# Mutations in a minibinder against phosphinothricin acetyltransferase

The target was a bacterial phosphinothricin acetyltransferase.

Target sequence: MPHSTPESITIAPLEDRYAAAVLDIYQHGIDTGHATFQADAGSWQEWDDSHLAAPRLGAFAGEELAGWAALSATSSRCVYAGVAEISIYVGTDHAGQGVGLMLLEALVAASEEAGIWTLTAGILTENTASIALHEKAGFRIVGTRERLGKMSFGPMAGQWRDVIEMERRSTSERFN

Starting binder sequence: MDEEIERQLAAIAAEYGVSEEDQEKLRTAAQGLAAVFRIAGSAEAANPKILRRFMERMYERLQQ

Here is the predicted structure of the unmutated complex.
């Protein structure tokens, strides 16, 4: 039996036709119990409403969605219009292959082009892989928010959880 | 768009001695990013500095 060769990963816009794959990857990340306080991925409409219309990125192995990244607003105040929070999820079959870093670097570039001067990420302290990933992409730890929320599911259900707050301030001359 | 990608890629290849195989990988990644910019409705196809930095970061990844 011939082995299939590893597929290269490409970055492309995240189109609505991938909605089911997006929610599937999201739910698998949620199911780890260390990605988010959110208990389920919900509907596509809920996802679509909670993320900025652009940028939205997919990482693809051929036609298969391997991961996605998108932004959400941090405030309705226009003075903070250029501040956004990152969501980034990599499919379990593609973990450990550099997909996350590729997505995050592309999202950084796309965010700066879109007028975003500060990216934030709130990361559960147990998610050390995500913390390391964000550090590789130039995020710094701002601080730890102690016992910010009580976990409602997963291996730490019923426990109050710390959140590491990370941020990347653009060095682009446009914003300085 | 393709012109700016090729200009930045040539500069990176000259500076870092990037193999032809790796140049093609960087080109493909940059084209993907450019497509993201077009969907966002940007009037500018790509900012040269943003594009340059992205390709440099991707090249660092290829070396790991």
């Amino acid at each position: 039996m011939p082995h299939s060769t590893p597929e290269s990963i490409t970055i492309a816009p995240l189109e609505d036709r991938y909605a089911a794959a997006v929610l599937d990857i999201y739910q698998h990340g949620i199911d780890t119990g260390h990605a988010t306080f959110q208990a389920d991925a919900g509907s596509w409409q809920e996802w679509d409403d909670s993320h900025l219309a652009a940028p939205r990125l997919g990482a693809f192995a051929g036609e298969e969605l391997a991961g996605w990244a998108a932004l959400s607003a941090t405030s309705s105040r226009c003075v903070y219009a250029g501040v956004a929070e990152i969501s980034i999820y990599v499919g379990t079959d593609h973990a450990g292959q550099g997909v996350g870093l590729m997505l995050l670097e592309a999202l950084v570039a796309a965010s700066e082009e879109a007028g975003i001067w500060t990216l934030t990420a709130g990361i559960l302290t147990e998610n050390t892989a995500s913390i390391a990933l964000h550090e590789k992409a130039g995020f710094r730890i701002v601080g730890t928010r102690e016992r910010l929320g009580k976990m409602s599911f997963g291996p730490m259900a019923g426990q109050w959880r710390d959140v590491i707050e990370m941020e990347r301030r653009s060095t682009s001359e446009r914003f300085n | 768009m393709d012109e700016e990608i090729e200009r930045q890629l040539a500069a990176i290849a000259a500076e870092y001695g990037v193999s032809e195989e790796d140049q093609e990988k960087l080109r493909t990644a940059a084209q993907g990013l450019a497509a993201v910019f077009r969907i966002a409705g940007s009037a500018e196809a790509a900012n040269p500095k943003i594009l340059r930095r992205f390709m440099e970061r991707m090249y660092e990844r290829l070396q790991q």

All structures and binding effects described here were predicted by computation, and none was measured in an experiment.

## R61H

The first step, R61H in binder helix 3, gave a large predicted gain over the starting design. Arg61 had made no stable contact with the target, whereas His61 lay against target Leu101 and Glu105 and hydrogen-bonded to the glutamate. The compact ring probably settled on this helix more readily than the long, flexible arginine. Although binder Arg53 lost its salt bridge to Glu105, the variant became the reference, the design on which further mutations were made and judged.

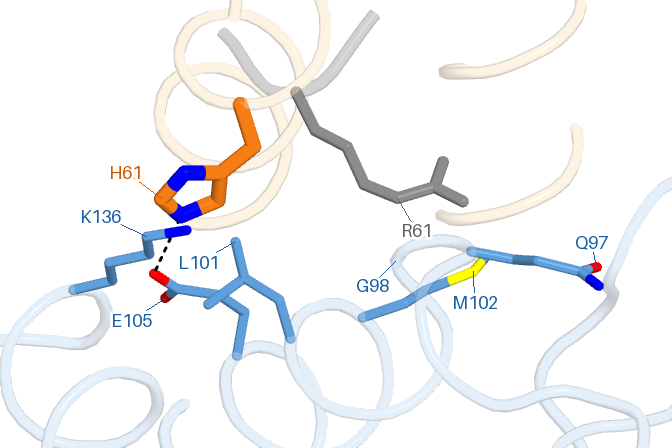
R61H beside target Leu101 and Glu105, with the old side chain in gray, the new one in orange and target residues in blue. In every panel, a dashed line is a polar contact in that particular model; only those that persist from model to model count as bonds in the text.

## A40I

With A40I in helix 2, predicted affinity stayed about level. Binder Ala40 had only grazed target Ala54, while isoleucine reached target Ala110, Glu113 and Ala114. The contacts did not explain why this added packing brought no benefit, and the reference kept alanine.

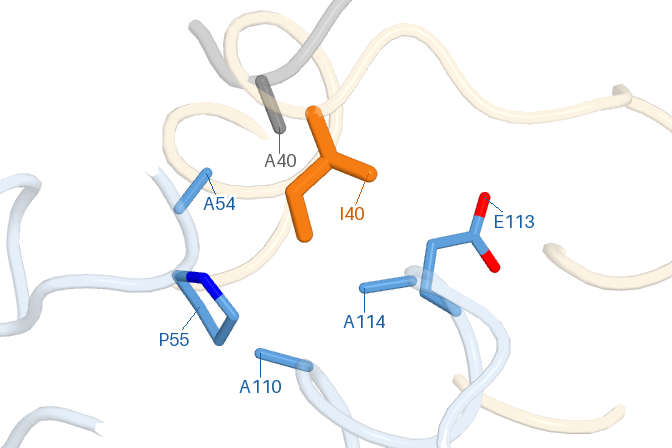
A40I with target Ala54, Ala110, Glu113 and Ala114.

## A43M

The loop mutation A43M ranked lower than the reference and was dropped. Neither alanine nor methionine made lasting contact with the target, so the interface offered no explanation for the loss.

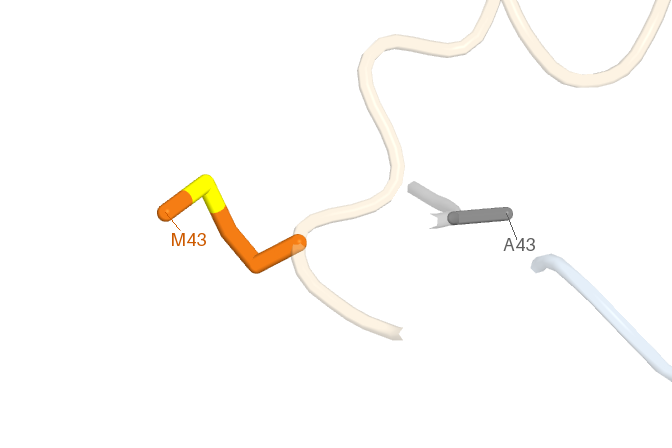
A43M, with the old binder overlaid on the new pose and no target residue near enough to draw.

## I50N

Predicted affinity fell with I50N in helix 3. Binder Ile50 had rested against target Ala109, Glu112 and Glu113. Asparagine still touched Ala109 and hydrogen-bonded to its backbone and to Glu113, which also gained a backbone hydrogen bond from binder Asn47. Polar groups must shed water to form such bonds, which may be why they did not make up for the broader packing of isoleucine. Ile50 was retained.

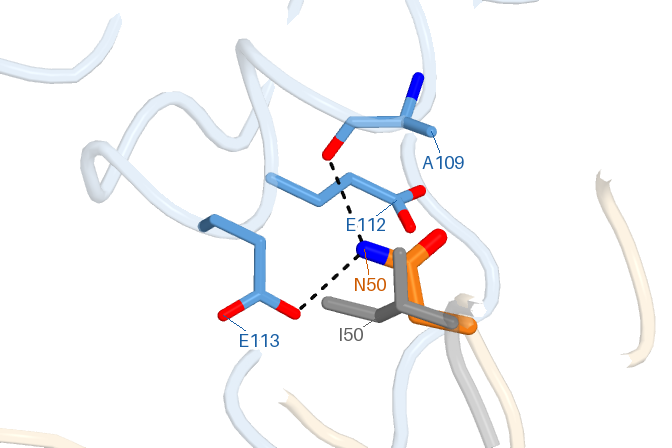
I50N with target Ala109, Glu112 and Glu113.

## F37K

F37K in helix 2 caused a large predicted loss. Binder Phe37 had covered target Ala110 and Glu113, but the lysine variant could not be placed reliably on the target. A nearby glutamate was apparently not enough to make a positive charge a substitute for the aromatic ring.

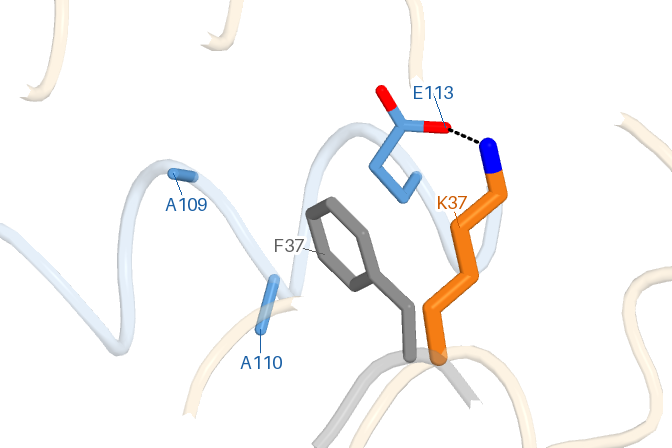
F37K with target Ala109, Ala110 and Glu113.

## F54W

The F54W variant underperformed the reference in silico by a wide margin. Phe54, in binder helix 3, had sat against target Glu105, Ala106 and Ala109. With tryptophan, the binding geometry was uncertain. Small alanine side chains let a ring approach a helix closely, and the larger indole may not have fitted that space.

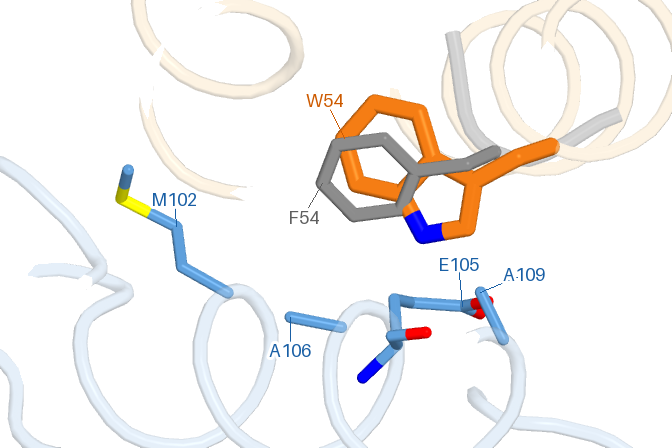
F54W with target Glu105, Ala106 and Ala109.

## F37A

F37A was inferior to the reference by the score. Alanine still touched target Glu113 but no longer reached Ala110, and binder Leu33 lost contact with target Ala106. A backbone hydrogen bond gained between binder Asn47 and target Glu113 seemingly could not offset the nonpolar surface removed with the ring.

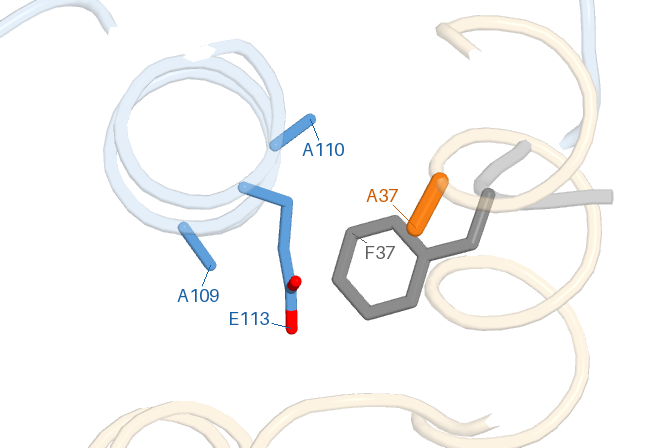
F37A with target Ala109, Ala110 and Glu113.

## F37P

Predicted affinity fell sharply with F37P. Proline met target Pro13 instead of Ala110 and Glu113. Binder Val36 lost target Ala12 and binder Ile39 lost Pro13, although binder Asn47 again gained its backbone bond to Glu113. Proline lacks the amide hydrogen that a helix relies on, so it probably distorted helix 2 and displaced its neighbors. The reference still carried R61H alone.

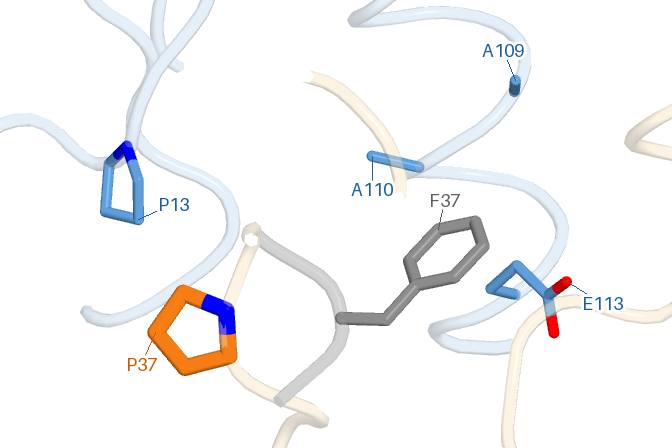
F37P with target Pro13, Ala110 and Glu113.

## I39V

I39V in helix 2 outperformed the reference in silico. Both isoleucine and valine leaned on target Pro13, so the contacts did not account for the gain. Valine keeps the branched, nonpolar shape with one less carbon and may simply have fitted the proline ring better. The mutation joined R61H in the new reference.

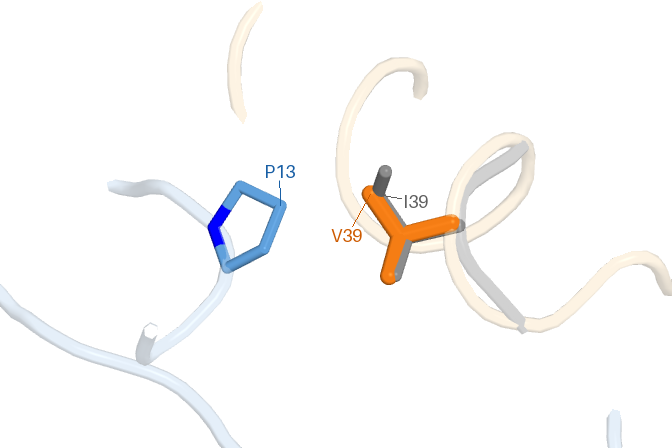
I39V with target Pro13.

## V36Y

At the next step, V36Y in helix 2 ranked far lower. Binder Val36 had nestled among Ala12, Pro13 and Leu57 on the target's strands. Tyrosine kept Pro13 and Leu57, gave up Ala12 and extended to target Pro55 and Ala110. Elsewhere, binder Ala35 lost target Pro13 and binder Ile50 lost target Glu112, while binder His61 gained target Lys136. Such scattered changes suggested that the bulky ring had shifted the whole binder.

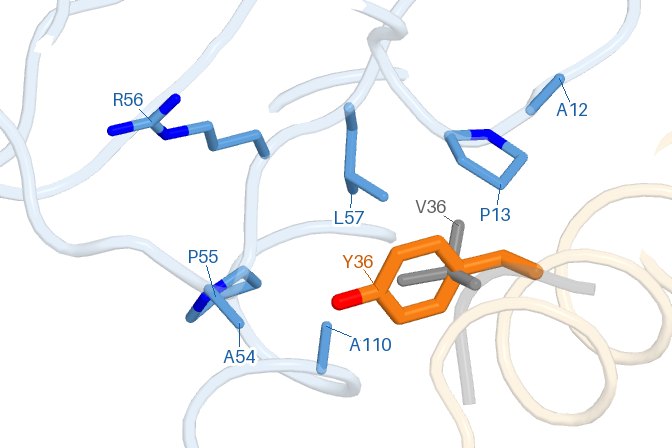
V36Y with target Ala12, Pro13, Pro55, Leu57 and Ala110.

## F54M

A large predicted loss followed F54M. The phenyl ring's packing against target Glu105, Ala106 and Ala109 gave way to a complex too uncertain to interpret. Methionine is nonpolar but flexible, so hydrophobicity alone appeared insufficient where a flat, rigid ring had been.

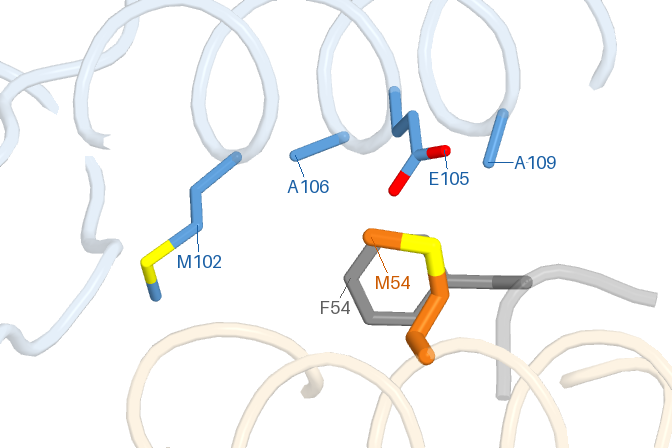
F54M with target Glu105, Ala106 and Ala109.

## F37R

F37R was far inferior by the score. As with lysine, no dependable binding arrangement emerged once the ring over target Ala110 and Glu113 was replaced. Arginine could in principle pair with the glutamate, but burying its charge beside Ala110 was probably costly.

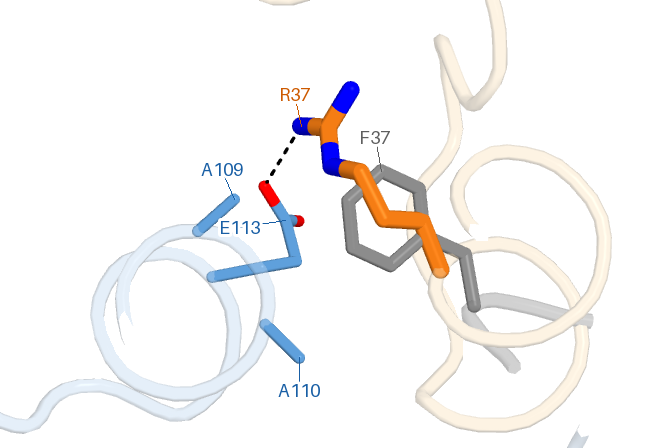
F37R with target Ala109, Ala110 and Glu113.

## M58Q

With M58Q in helix 3, predicted affinity fell steeply. Binder Met58 had pressed against target Met102 and Glu105, whereas glutamine only brushed them. The two side chains are similar in length, which pointed to polarity as the likely cause: an amide is a poor partner for the target's nonpolar methionine.

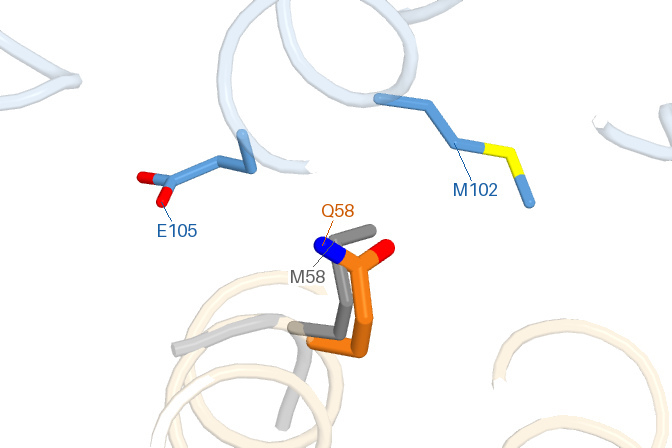
M58Q with target Met102 and Glu105.

## F54W with Val39 present

F54W, now made on the reference containing Val39, again ranked far lower. No trustworthy placement replaced the fit of binder Phe54 on target Glu105, Ala106 and Ala109. Together with F54M, this suggested a site sensitive to both size and shape, and phenylalanine stayed.

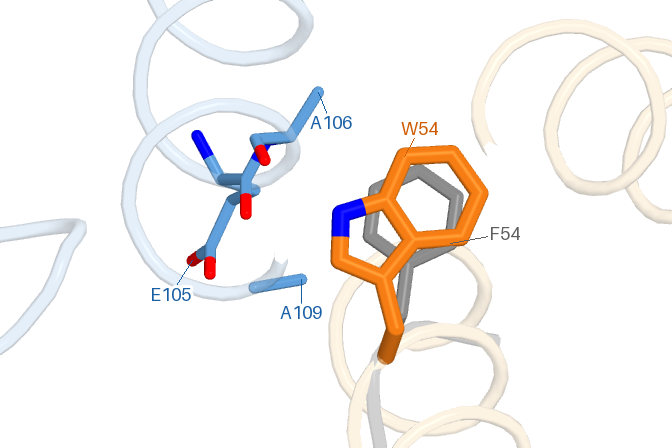
F54W overlaid on the earlier design's pose, with target Glu105, Ala106 and Ala109.

## H61I

H61I ranked about even with the reference. Isoleucine kept the contact with target Leu101 and added Met102, but gave up histidine's packing and hydrogen bond with target Glu105. Nonpolar contact could apparently stand in for the polar one. With no clear gain, the reference kept His61.

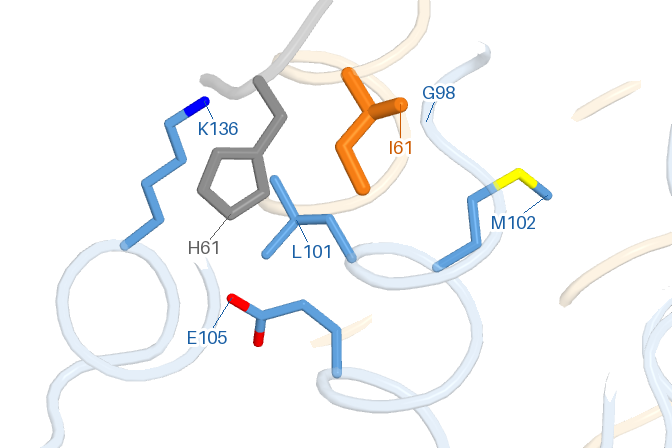
H61I with target Leu101, Met102 and Glu105.

## V36E

V36E heavily underperformed in silico. Valine had occupied the nonpolar patch formed by target Ala12, Pro13 and Leu57, and the glutamate variant had no well-defined position on the target. A carboxylate there would probably lose its surrounding water without finding a charged partner.

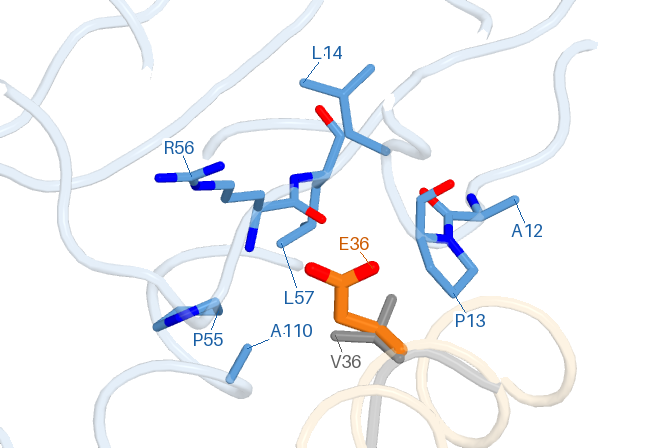
V36E overlaid on the earlier design's pose, with target Ala12, Pro13 and Leu57.

## A40M

Predicted affinity rose with A40M, which was carried forward. In place of alanine's marginal contact with target Ala54, methionine lay across target Ala110, Glu113 and Ala114. Isoleucine had reached the same residues without benefit, so the unbranched, flexible chain may have followed this surface more closely. However, A40I had been made before I39V, so the comparison was not exact.

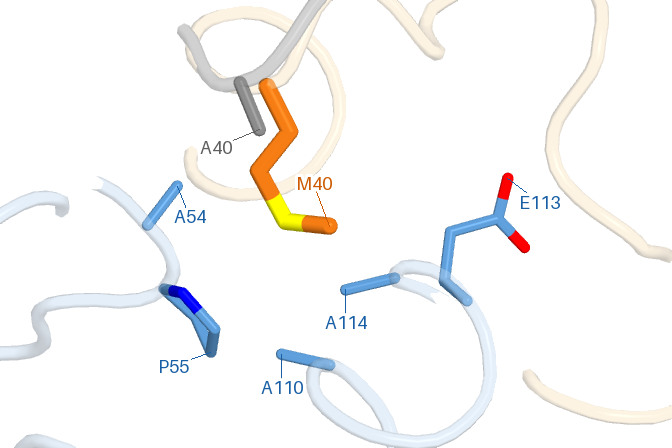
A40M with target Ala54, Ala110, Glu113 and Ala114.

## R61H, I39V and A40M combined

The best design carried R61H, I39V and A40M. It ranked far higher than the starting design, and its interface was predicted with confidence.

Final binder sequence: MDEEIERQLAAIAAEYGVSEEDQEKLRTAAQGLAAVFRVMGSAEAANPKILRRFMERMYEHLQQ

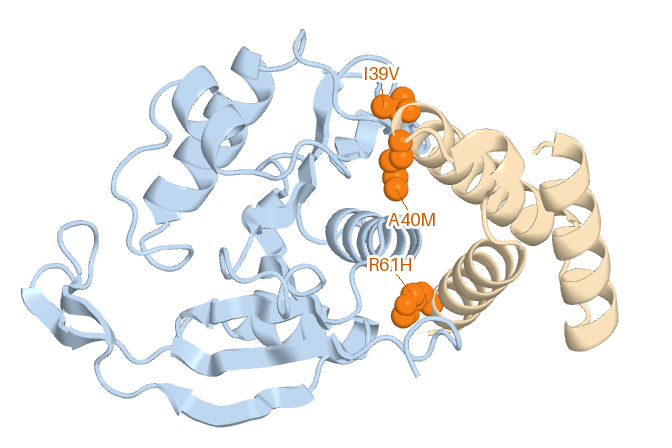
The final complex, with the target in pale blue, the binder in pale orange and the side chains that differ from the start as orange spheres.

In binder helix 2, the predictions favored small nonpolar residues around target Pro13: Ala35, Val36 and Val39. Toward the target helix bearing Ala109, Ala110 and Ala114, they favored the larger Phe37 and Met40, alongside Leu33. In binder helix 3, they favored a branched nonpolar side chain at 50, phenylalanine at 54, methionine at 58, and a residue at 61 able to rest on target Leu101, either histidine or isoleucine.

Polar contacts bordered this core, although no step tested them directly. Binder Ser42 hydrogen-bonded to target Glu113, and binder Lys49 and Arg57 formed salt bridges with target Glu173 and Glu105, respectively.

By these predictions, the changes to avoid in the binder were a negative charge or a bulky ring at 36; a positive charge, proline or alanine at 37; polar amides at 50 or 58; tryptophan or methionine at 54; and methionine at loop position 43. Despite the glutamates lining the site, the predictions favored a core of closely fitted, mostly nonpolar side chains.